# Reviewing a minibinder against a methylated-DNA--protein-cysteine methyltransferase

The target is a methylated-DNA--protein-cysteine methyltransferase from the Bacteroidota/Chlorobiota group, possibly one domain of the full protein. Enzymes of this family repair DNA by moving an alkyl group from a damaged base onto one of their own cysteines.

Target sequence: MGSSWRNLSTPIGWIQLEASEGFLTKLDFLGEEPKDKGHSIDDPKDEEILEKTANQLDQYFQKKIQRFDLPLNPQGTIFQQRIWKILQQIPYGHTWTYKELAVAYGDVLAIRAVGKANGANPIPIIIPCHRVIGANGHLIGYSGGLERKIALLTLEGSTLF

Starting design, a 74-residue minibinder: HKEKLKEMLAILKIMEERLDIIEEMITKIRKMLEKSGGKDEEMKKILEAMLEKLNEFSLYLDEAKEIIEKKLKQ

Predicted starting complex, target first:
């Protein structure tokens, strides 16, 4: 059981999408323009998902949609998967603090643990880890880099950073 | 050169372990407050603020470790 992938240019850089068994599993920031701008399909179900994801990302960056409707299967611990599902509750154009994320999880003592899970998000942009910020609006913690976090929040109309 | 980077990484990992210990201590105090009825809201807010600061420090440690790990792979 291999995985399928597709490289895609976006306004915040090149990314690689990965899918397996008909689910989107990963979105990775590539840093530089890739030599192979194509794709590889291991499972026919994955081709539809990668195409649908690329279309929704294009619409998202054009501000035509505020929500993604995609079958997601991010790989991680049970705890990480719970946090990544909670992240999807943060509305477009809004932000939560790491403490608010911990409260939403149900344990205010878990602030550091939810912060680590937020940073380990394998499908950024679509699972909105960029919408979590530090106390007093401090921007910290984004696997794609602070510039990408600022760009995403600016696109979504967030004004509190 | 790479030996120095490995030493820096080891120090950062030790710092993370210290944060684990501090977090455990904060959690213990918070649970003691809950056993006493949880009536000191000012202390609860202070402990939660400490956890927020610990999280921010930990995120900076993650960034520093990633920078060093990337250099070690090159």
């Amino acid at each position: 059981m291999g995985s399928s992938w597709r490289n895609l240019s976006t306004p915040i850089g090149w990314i690689q999408l990965e899918a397996s068994e008909g689910f989107l599993t990963k979105l990775d920031f590539l840093g530089e323009e890739p030599k192979d701008k194509g794709h590889s399909i291991d499972d026919p179900k994955d081709e539809e998902i990668l195409e649908k994801t690329a279309n929704q990302l294009d619409q998202y960056f054009q501000k035509k949609i505020q929500r993604f409707d995609l079958p997601l299967n991010p790989q991680g611990t049970i705890f990480q998967q719970r946090i990544w599902k909670i992240l999807q509750q943060i509305p477009y154009g809004h932000t939560w603090t790491y403490k608010e994320l911990a409260v939403a999880y149900g344990d205010v003592l878990a602030i550091r643990a939810v912060g680590k899970a937020n940073g380990a998000n394998p499908i950024p942009i679509i699972i909105p880890c960029h919408r979590v910020i530090g106390a007093n609006g401090h921007l910290i913690g984004y696997s794609g880099g602070l510039e990408r976090k600022i760009a995403l929040l600016t696109l979504e109309g967030s004004t509190l950073f | 050169h790479k030996e120095k980077l490995k030493e820096m990484l080891a120090i950062l990992k030790i710092m993370e372990e210290r944060l684990d210990i501090i977090e455990e201590m904060i959690t213990k105090i918070r649970k003691m407050l809950e056993k006493s009825g949880g009536k000191d809201e000012e202390m609860k807010k202070i402990l939660e603020a400490m956890l927020e600061k610990l999280n921010e420090f930990s995120l900076y440690l993650d960034e520093a470790k990633e920078i060093i790990e990337k250099k070690l792979k090159q």

The site on the target combines helical residues (Tyr98, Lys99, Ile111, Arg112, Gly115 and Lys116) with loop residues (Val108, Leu109, Ala135, His138, Ile140, Gly141 and Ser143). It offers both positive charges and hydrophobic surface, and the binder meets it with two helices.

All structures and outcomes here are computed with a structural model, so they are plausible predictions that no experiment has checked. Each candidate carries one binder mutation and is compared with the working design, the best one up to that point.

## E48R

The first candidate, E48R, is predicted to destabilize the complex severely. In the starting design, Glu48 on the binder's second helix forms a salt bridge with the target's Lys99 and rests against both that lysine and Val108. With arginine in its place, the model cannot place the binder reliably, so there are no new contacts to read. The likely cause is charge reversal, which turns attraction to Lys99 into repulsion. Glu48 stays.

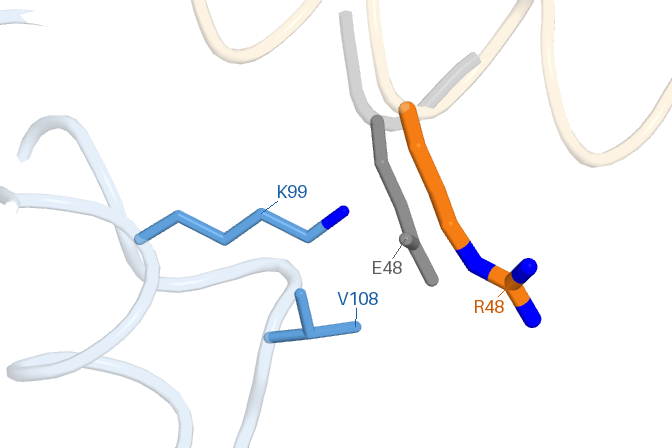
E48R beside the target's Lys99 and Val108, with the old side chain in gray, the new one in orange and target residues in blue. Each close-up shows one of several predicted models, with close polar atoms joined by dashes; only those that persist from model to model count as bonds in the text.

## L33V

With L33V, the modelled interaction gets stronger. Neither leucine nor valine at this first-helix position makes lasting contact with the target. Elsewhere, the binder's Lys31 comes to rest on the target's Leu109, and the binder's Glu56 loses a hydrogen bond to the backbone of the target's Ala135. The smaller, branched side chain may change how the helices settle together, though the contacts do not establish a cause. Val33 becomes part of the working design.

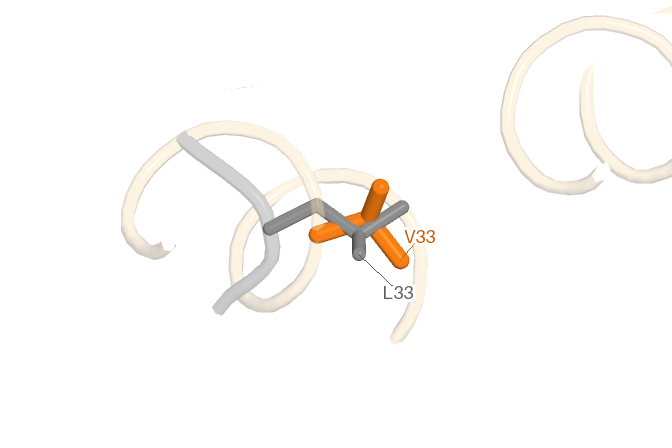
L33V, with no target residue near enough to be drawn.

## D62Y

D62Y is disfavored by the calculation. Asp62 on the binder's second helix pairs with the target's Lys116, whereas tyrosine finds no stable partner. The binder's Glu16 also loses its salt bridge to the target's Arg112. In exchange, the binder's Leu54 reaches Arg112, and its Lys65 no longer sits near the like charge of Lys116. The lost charge pairs appear to outweigh these gains, and Asp62 is retained.

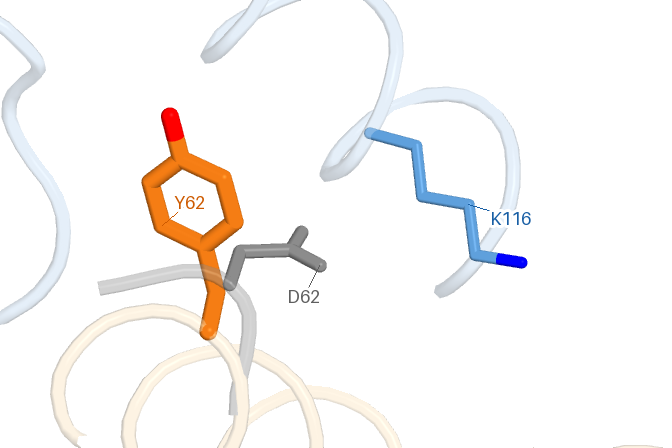
D62Y and the target's Lys116.

## E56I

The E56I candidate underperforms in silico. Glu56 on the binder's second helix lies against the target's Ile140. Isoleucine keeps that contact and adds one with the target's His138, while the binder's Lys65 again ceases to crowd Lys116. These changes look helpful and do not explain the result. One possibility is that an acid suits this positively charged site even without a salt bridge of its own. The mutation is dropped.

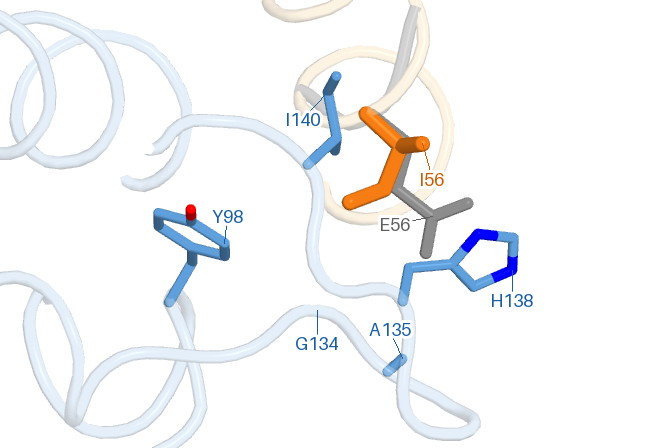
E56I among the target's Tyr98, Gly134, Ala135, His138 and Ile140.

## A49G

The calculation is essentially indifferent to A49G. This second-helix position has no sustained contact with the target as either alanine or glycine. Glycine usually makes a helix less stable, but no clear cost shows here. The working design keeps Ala49.

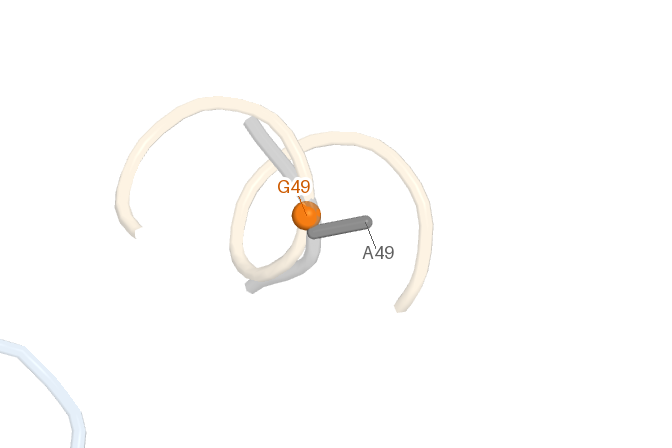
A49G, which has no target residue close enough to show.

## E56A

E56A makes the modelled interaction weaker. Where the binder's glutamate leans on the target's Ile140, the short alanine only grazes it, and the binder's Lys31 loses its contact with the target's Leu109. Reduced coverage may contribute, but isoleucine covers Ile140 and also falls short. Loss of the acid is common to both and is the more consistent inference. Glu56 remains.

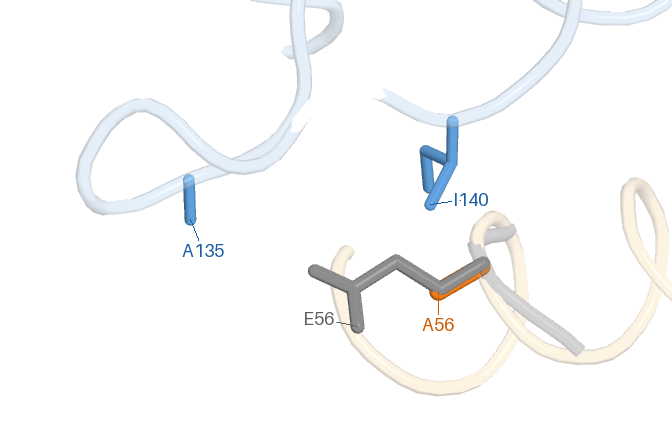
E56A next to the target's Ala135 and Ile140.

## E66L

Predicted stability is about the same with E66L. Glu66, toward the end of the binder's second helix, only brushes the target's Ser143, and leucine makes no persistent contact. An acid this far out on the rim seems dispensable, and a hydrophobic replacement finds nothing to cover. The mutation is not carried forward.

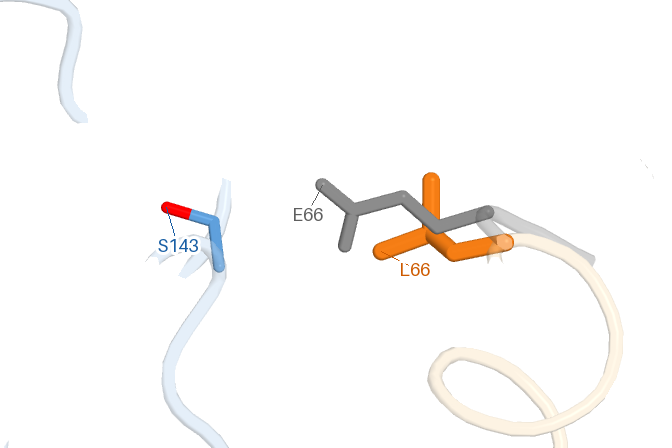
E66L and the target's Ser143.

## E23Q

The calculation strongly disfavors E23Q. Glu23 on the binder's first helix lies along the target's Arg112 and forms a salt bridge with it. Glutamine still lies there, but offers a neutral hydrogen bond instead. The binder's Glu56 regains its hydrogen bond to the Ala135 backbone, without rescuing the candidate. Because glutamine is nearly the same shape as glutamate, the comparison points to the negative charge as the feature that matters. Glu23 is kept.

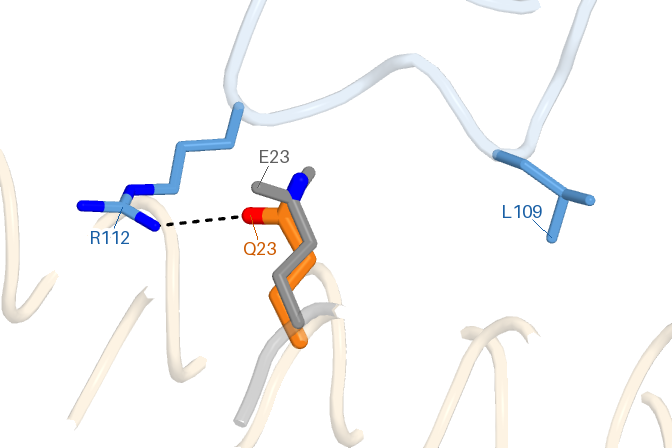
E23Q near the target's Leu109 and Arg112.

## E56F

E56F is predicted to destabilize the complex. The phenylalanine rests on the target's Gly134 instead of Ile140, and the binder's Glu48 no longer lies against the target's Lys99, although their salt bridge survives. Small, branched and aromatic nonpolar residues have now all fallen short at position 56, with differing contacts. This suggests that glutamate's charge or polarity is useful here, so the working design keeps it.

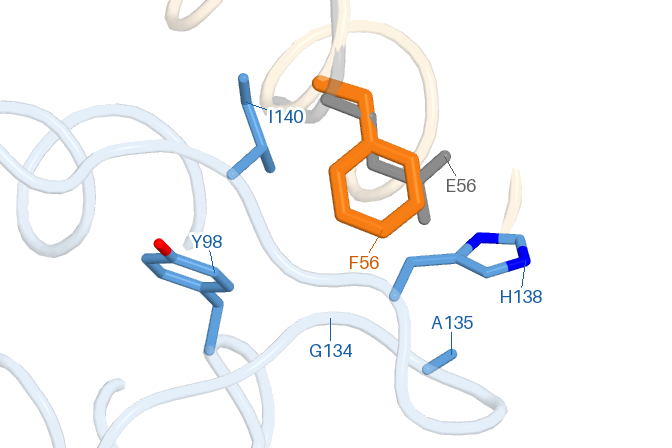
E56F with the target's Tyr98, Gly134, Ala135, His138 and Ile140.

## T27F

T27F neither outperforms nor underperforms to any clear degree in silico. Thr27 on the binder's first helix just skims the target's Leu109. Phenylalanine makes fuller contact, but the binder's Lys31 loses its own contact with that leucine. The ring may simply substitute for the lysine in covering the same surface. Thr27 stays in place.

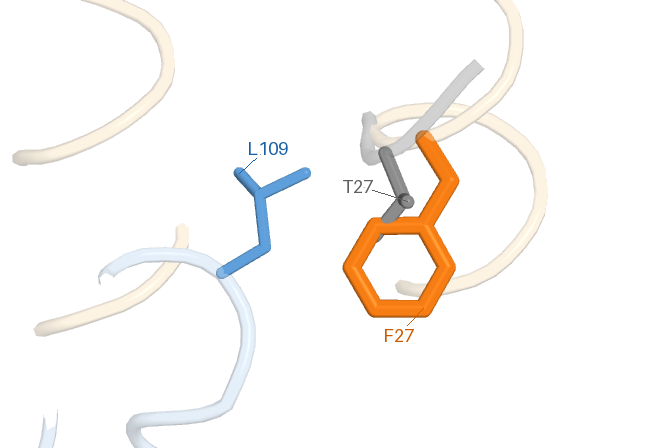
T27F beside the target's Leu109.

## L51F

The modelled interaction becomes much weaker with L51F. Leu51 on the binder's second helix sits against the target's Leu109, as does the phenylalanine, but the surrounding contacts shift. The binder's Lys31 leaves Leu109, and its Glu48 and Glu52 stop nestling against the target's Lys99, although Glu52 gains a salt bridge to it. A plausible reading is that the position is fitted to leucine, and a wider, rigid ring disturbs the neighboring fit. Leu51 is retained.

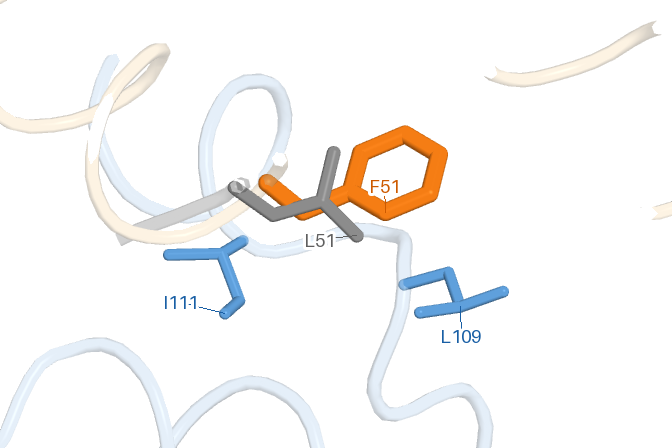
L51F with the target's Leu109 and Ile111.

## L51K

L51K underperforms by a wide margin in silico. The lysine keeps the contact with the target's Leu109 and adds a hydrogen bond to its backbone. The binder's Lys31 loses touch with Leu109, and its Lys65 is no longer close to the target's Lys116. Placing a positive charge against a hydrophobic patch on an already basic site probably costs more than the hydrogen bond returns. Together with L51F, this suggests that the position needs both the shape and the nonpolar character of leucine, which remains.

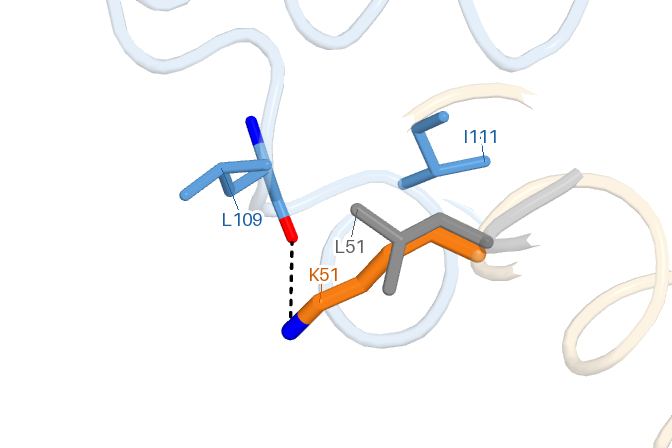
L51K with the target's Leu109 and Ile111.

## E23K

A large destabilization of the complex is predicted for E23K. The binder gives up the glutamate that pairs with the target's Arg112, and the model finds no dependable bound arrangement. Lysine would presumably repel the arginine. As with E23Q, the result fits a need for negative charge at position 23, and the working design is unchanged.

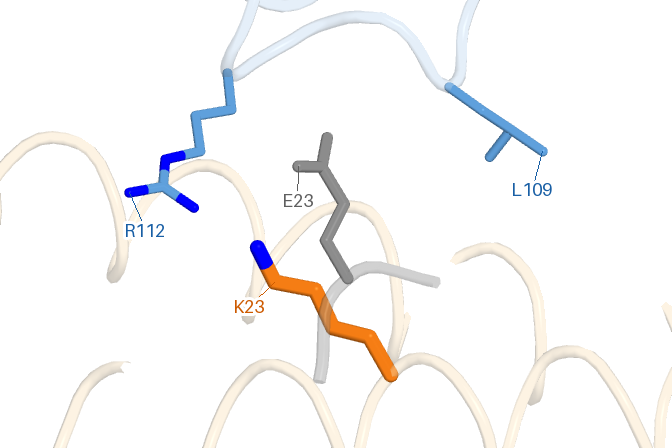
E23K near the target's Leu109 and Arg112.

## S58Y

S58Y is heavily disfavored by the calculation. Ser58 on the binder's second helix tucks against the target's Arg112 and hydrogen-bonds to both Arg112 and Lys116. With tyrosine, the binder's placement is too uncertain to assign contacts. Tyrosine also has a hydroxyl, but carries it at the far end of a large ring, which probably cannot fit where serine does. Ser58 stays.

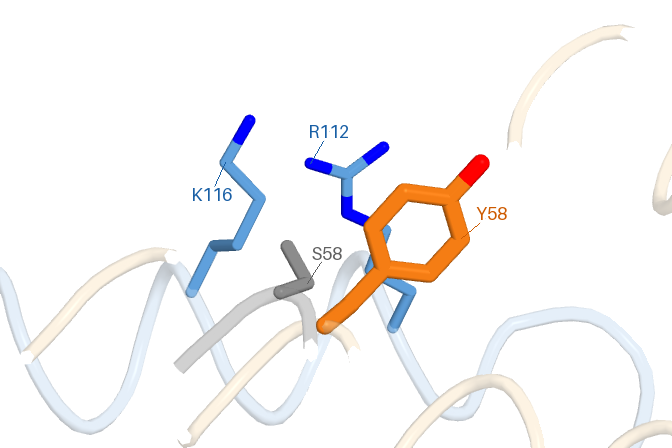
S58Y with the target's Arg112 and Lys116.

## R30Y

R30Y is predicted to stabilize the complex. Arg30 on the binder's first helix rests on the target's Leu109, and tyrosine keeps that contact while extending to Val108. An aromatic ring is a natural match for these adjacent hydrophobic loop residues. Removing a positive charge near a basic site may also help, though this mutation cannot separate the two effects. Tyr30 joins Val33 in the working design.

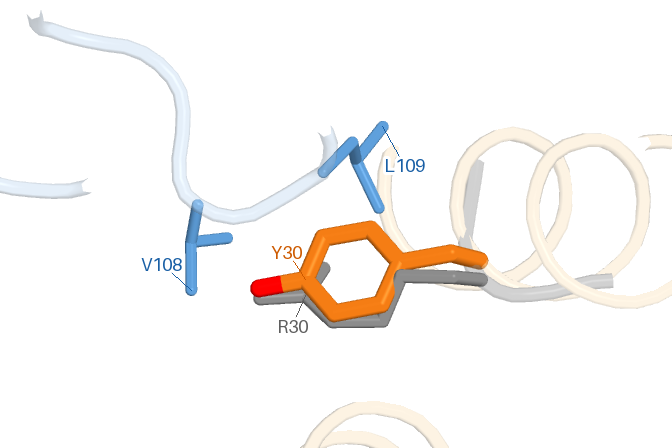
R30Y beside the target's Val108 and Leu109.

## K73A

K73A leaves the modelled interaction about as strong as before. The position is near the binder's C-terminus, and neither lysine nor alanine engages the target. Removing a positive charge this far from the site brings no evident benefit, so Lys73 is kept.

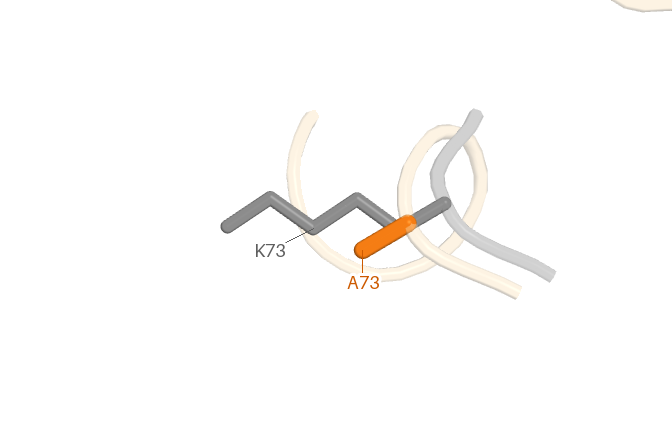
K73A, with no target residue within drawing range.

## The final design

The best design overall carries L33V and R30Y. The calculation favors it far above the starting design, and its interface is predicted with confidence.

Final sequence: HKEKLKEMLAILKIMEERLDIIEEMITKIYKMVEKSGGKDEEMKKILEAMLEKLNEFSLYLDEAKEIIEKKLKQ

The original salt bridges all persist, and the binder's Tyr30 and Lys31 now cover the target's Val108–Leu109 patch from the first helix. The binder's Leu59 also reaches the target's Gly141, and its Tyr60 hydrogen-bonds to His138, though neither contact can be credited to a particular mutation.

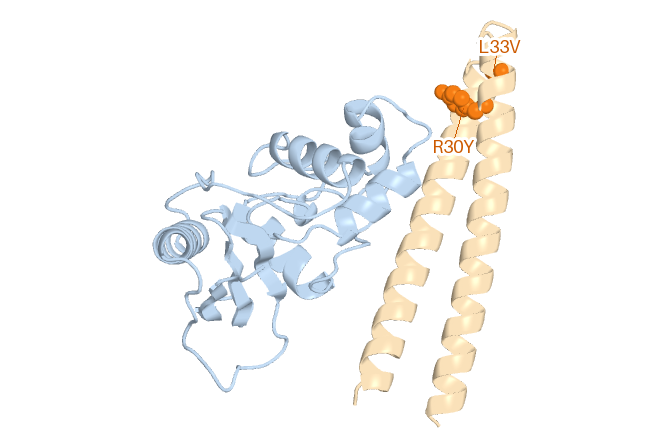
The whole final complex, with the target in pale blue, the binder in pale orange and the side chains changed by L33V and R30Y as orange spheres.

## What this target wants from a binder

The predictions favor acids facing the target's basic residues: binder Glu23 against Arg112, Glu48 against Lys99 and Asp62 against Lys116. The binder's Glu16 and Asp20 add to this network but were not varied. Ser58, which bonds to both Arg112 and Lys116, appears to need a small polar side chain.

At the target's Val108 and Leu109, the predictions favor leucine at binder position 51 and tyrosine over arginine at 30. Behind the interface, valine is preferred to leucine at 33. The binder's Asn55, Leu59 and Tyr60, also unvaried, between them cover the target's Tyr98, Ile111 and Ile140. Beside Ile140, glutamate at binder position 56 outperforms every nonpolar replacement modelled.

The changes to avoid, according to the calculation, are removing or reversing the paired negative charges, putting a bulky ring at 58, and placing a ring or a positive charge at 51. The substitutions tried at 27, 49, 66 and 73 make little predicted difference, and an added contact is not in itself a sign of a better design.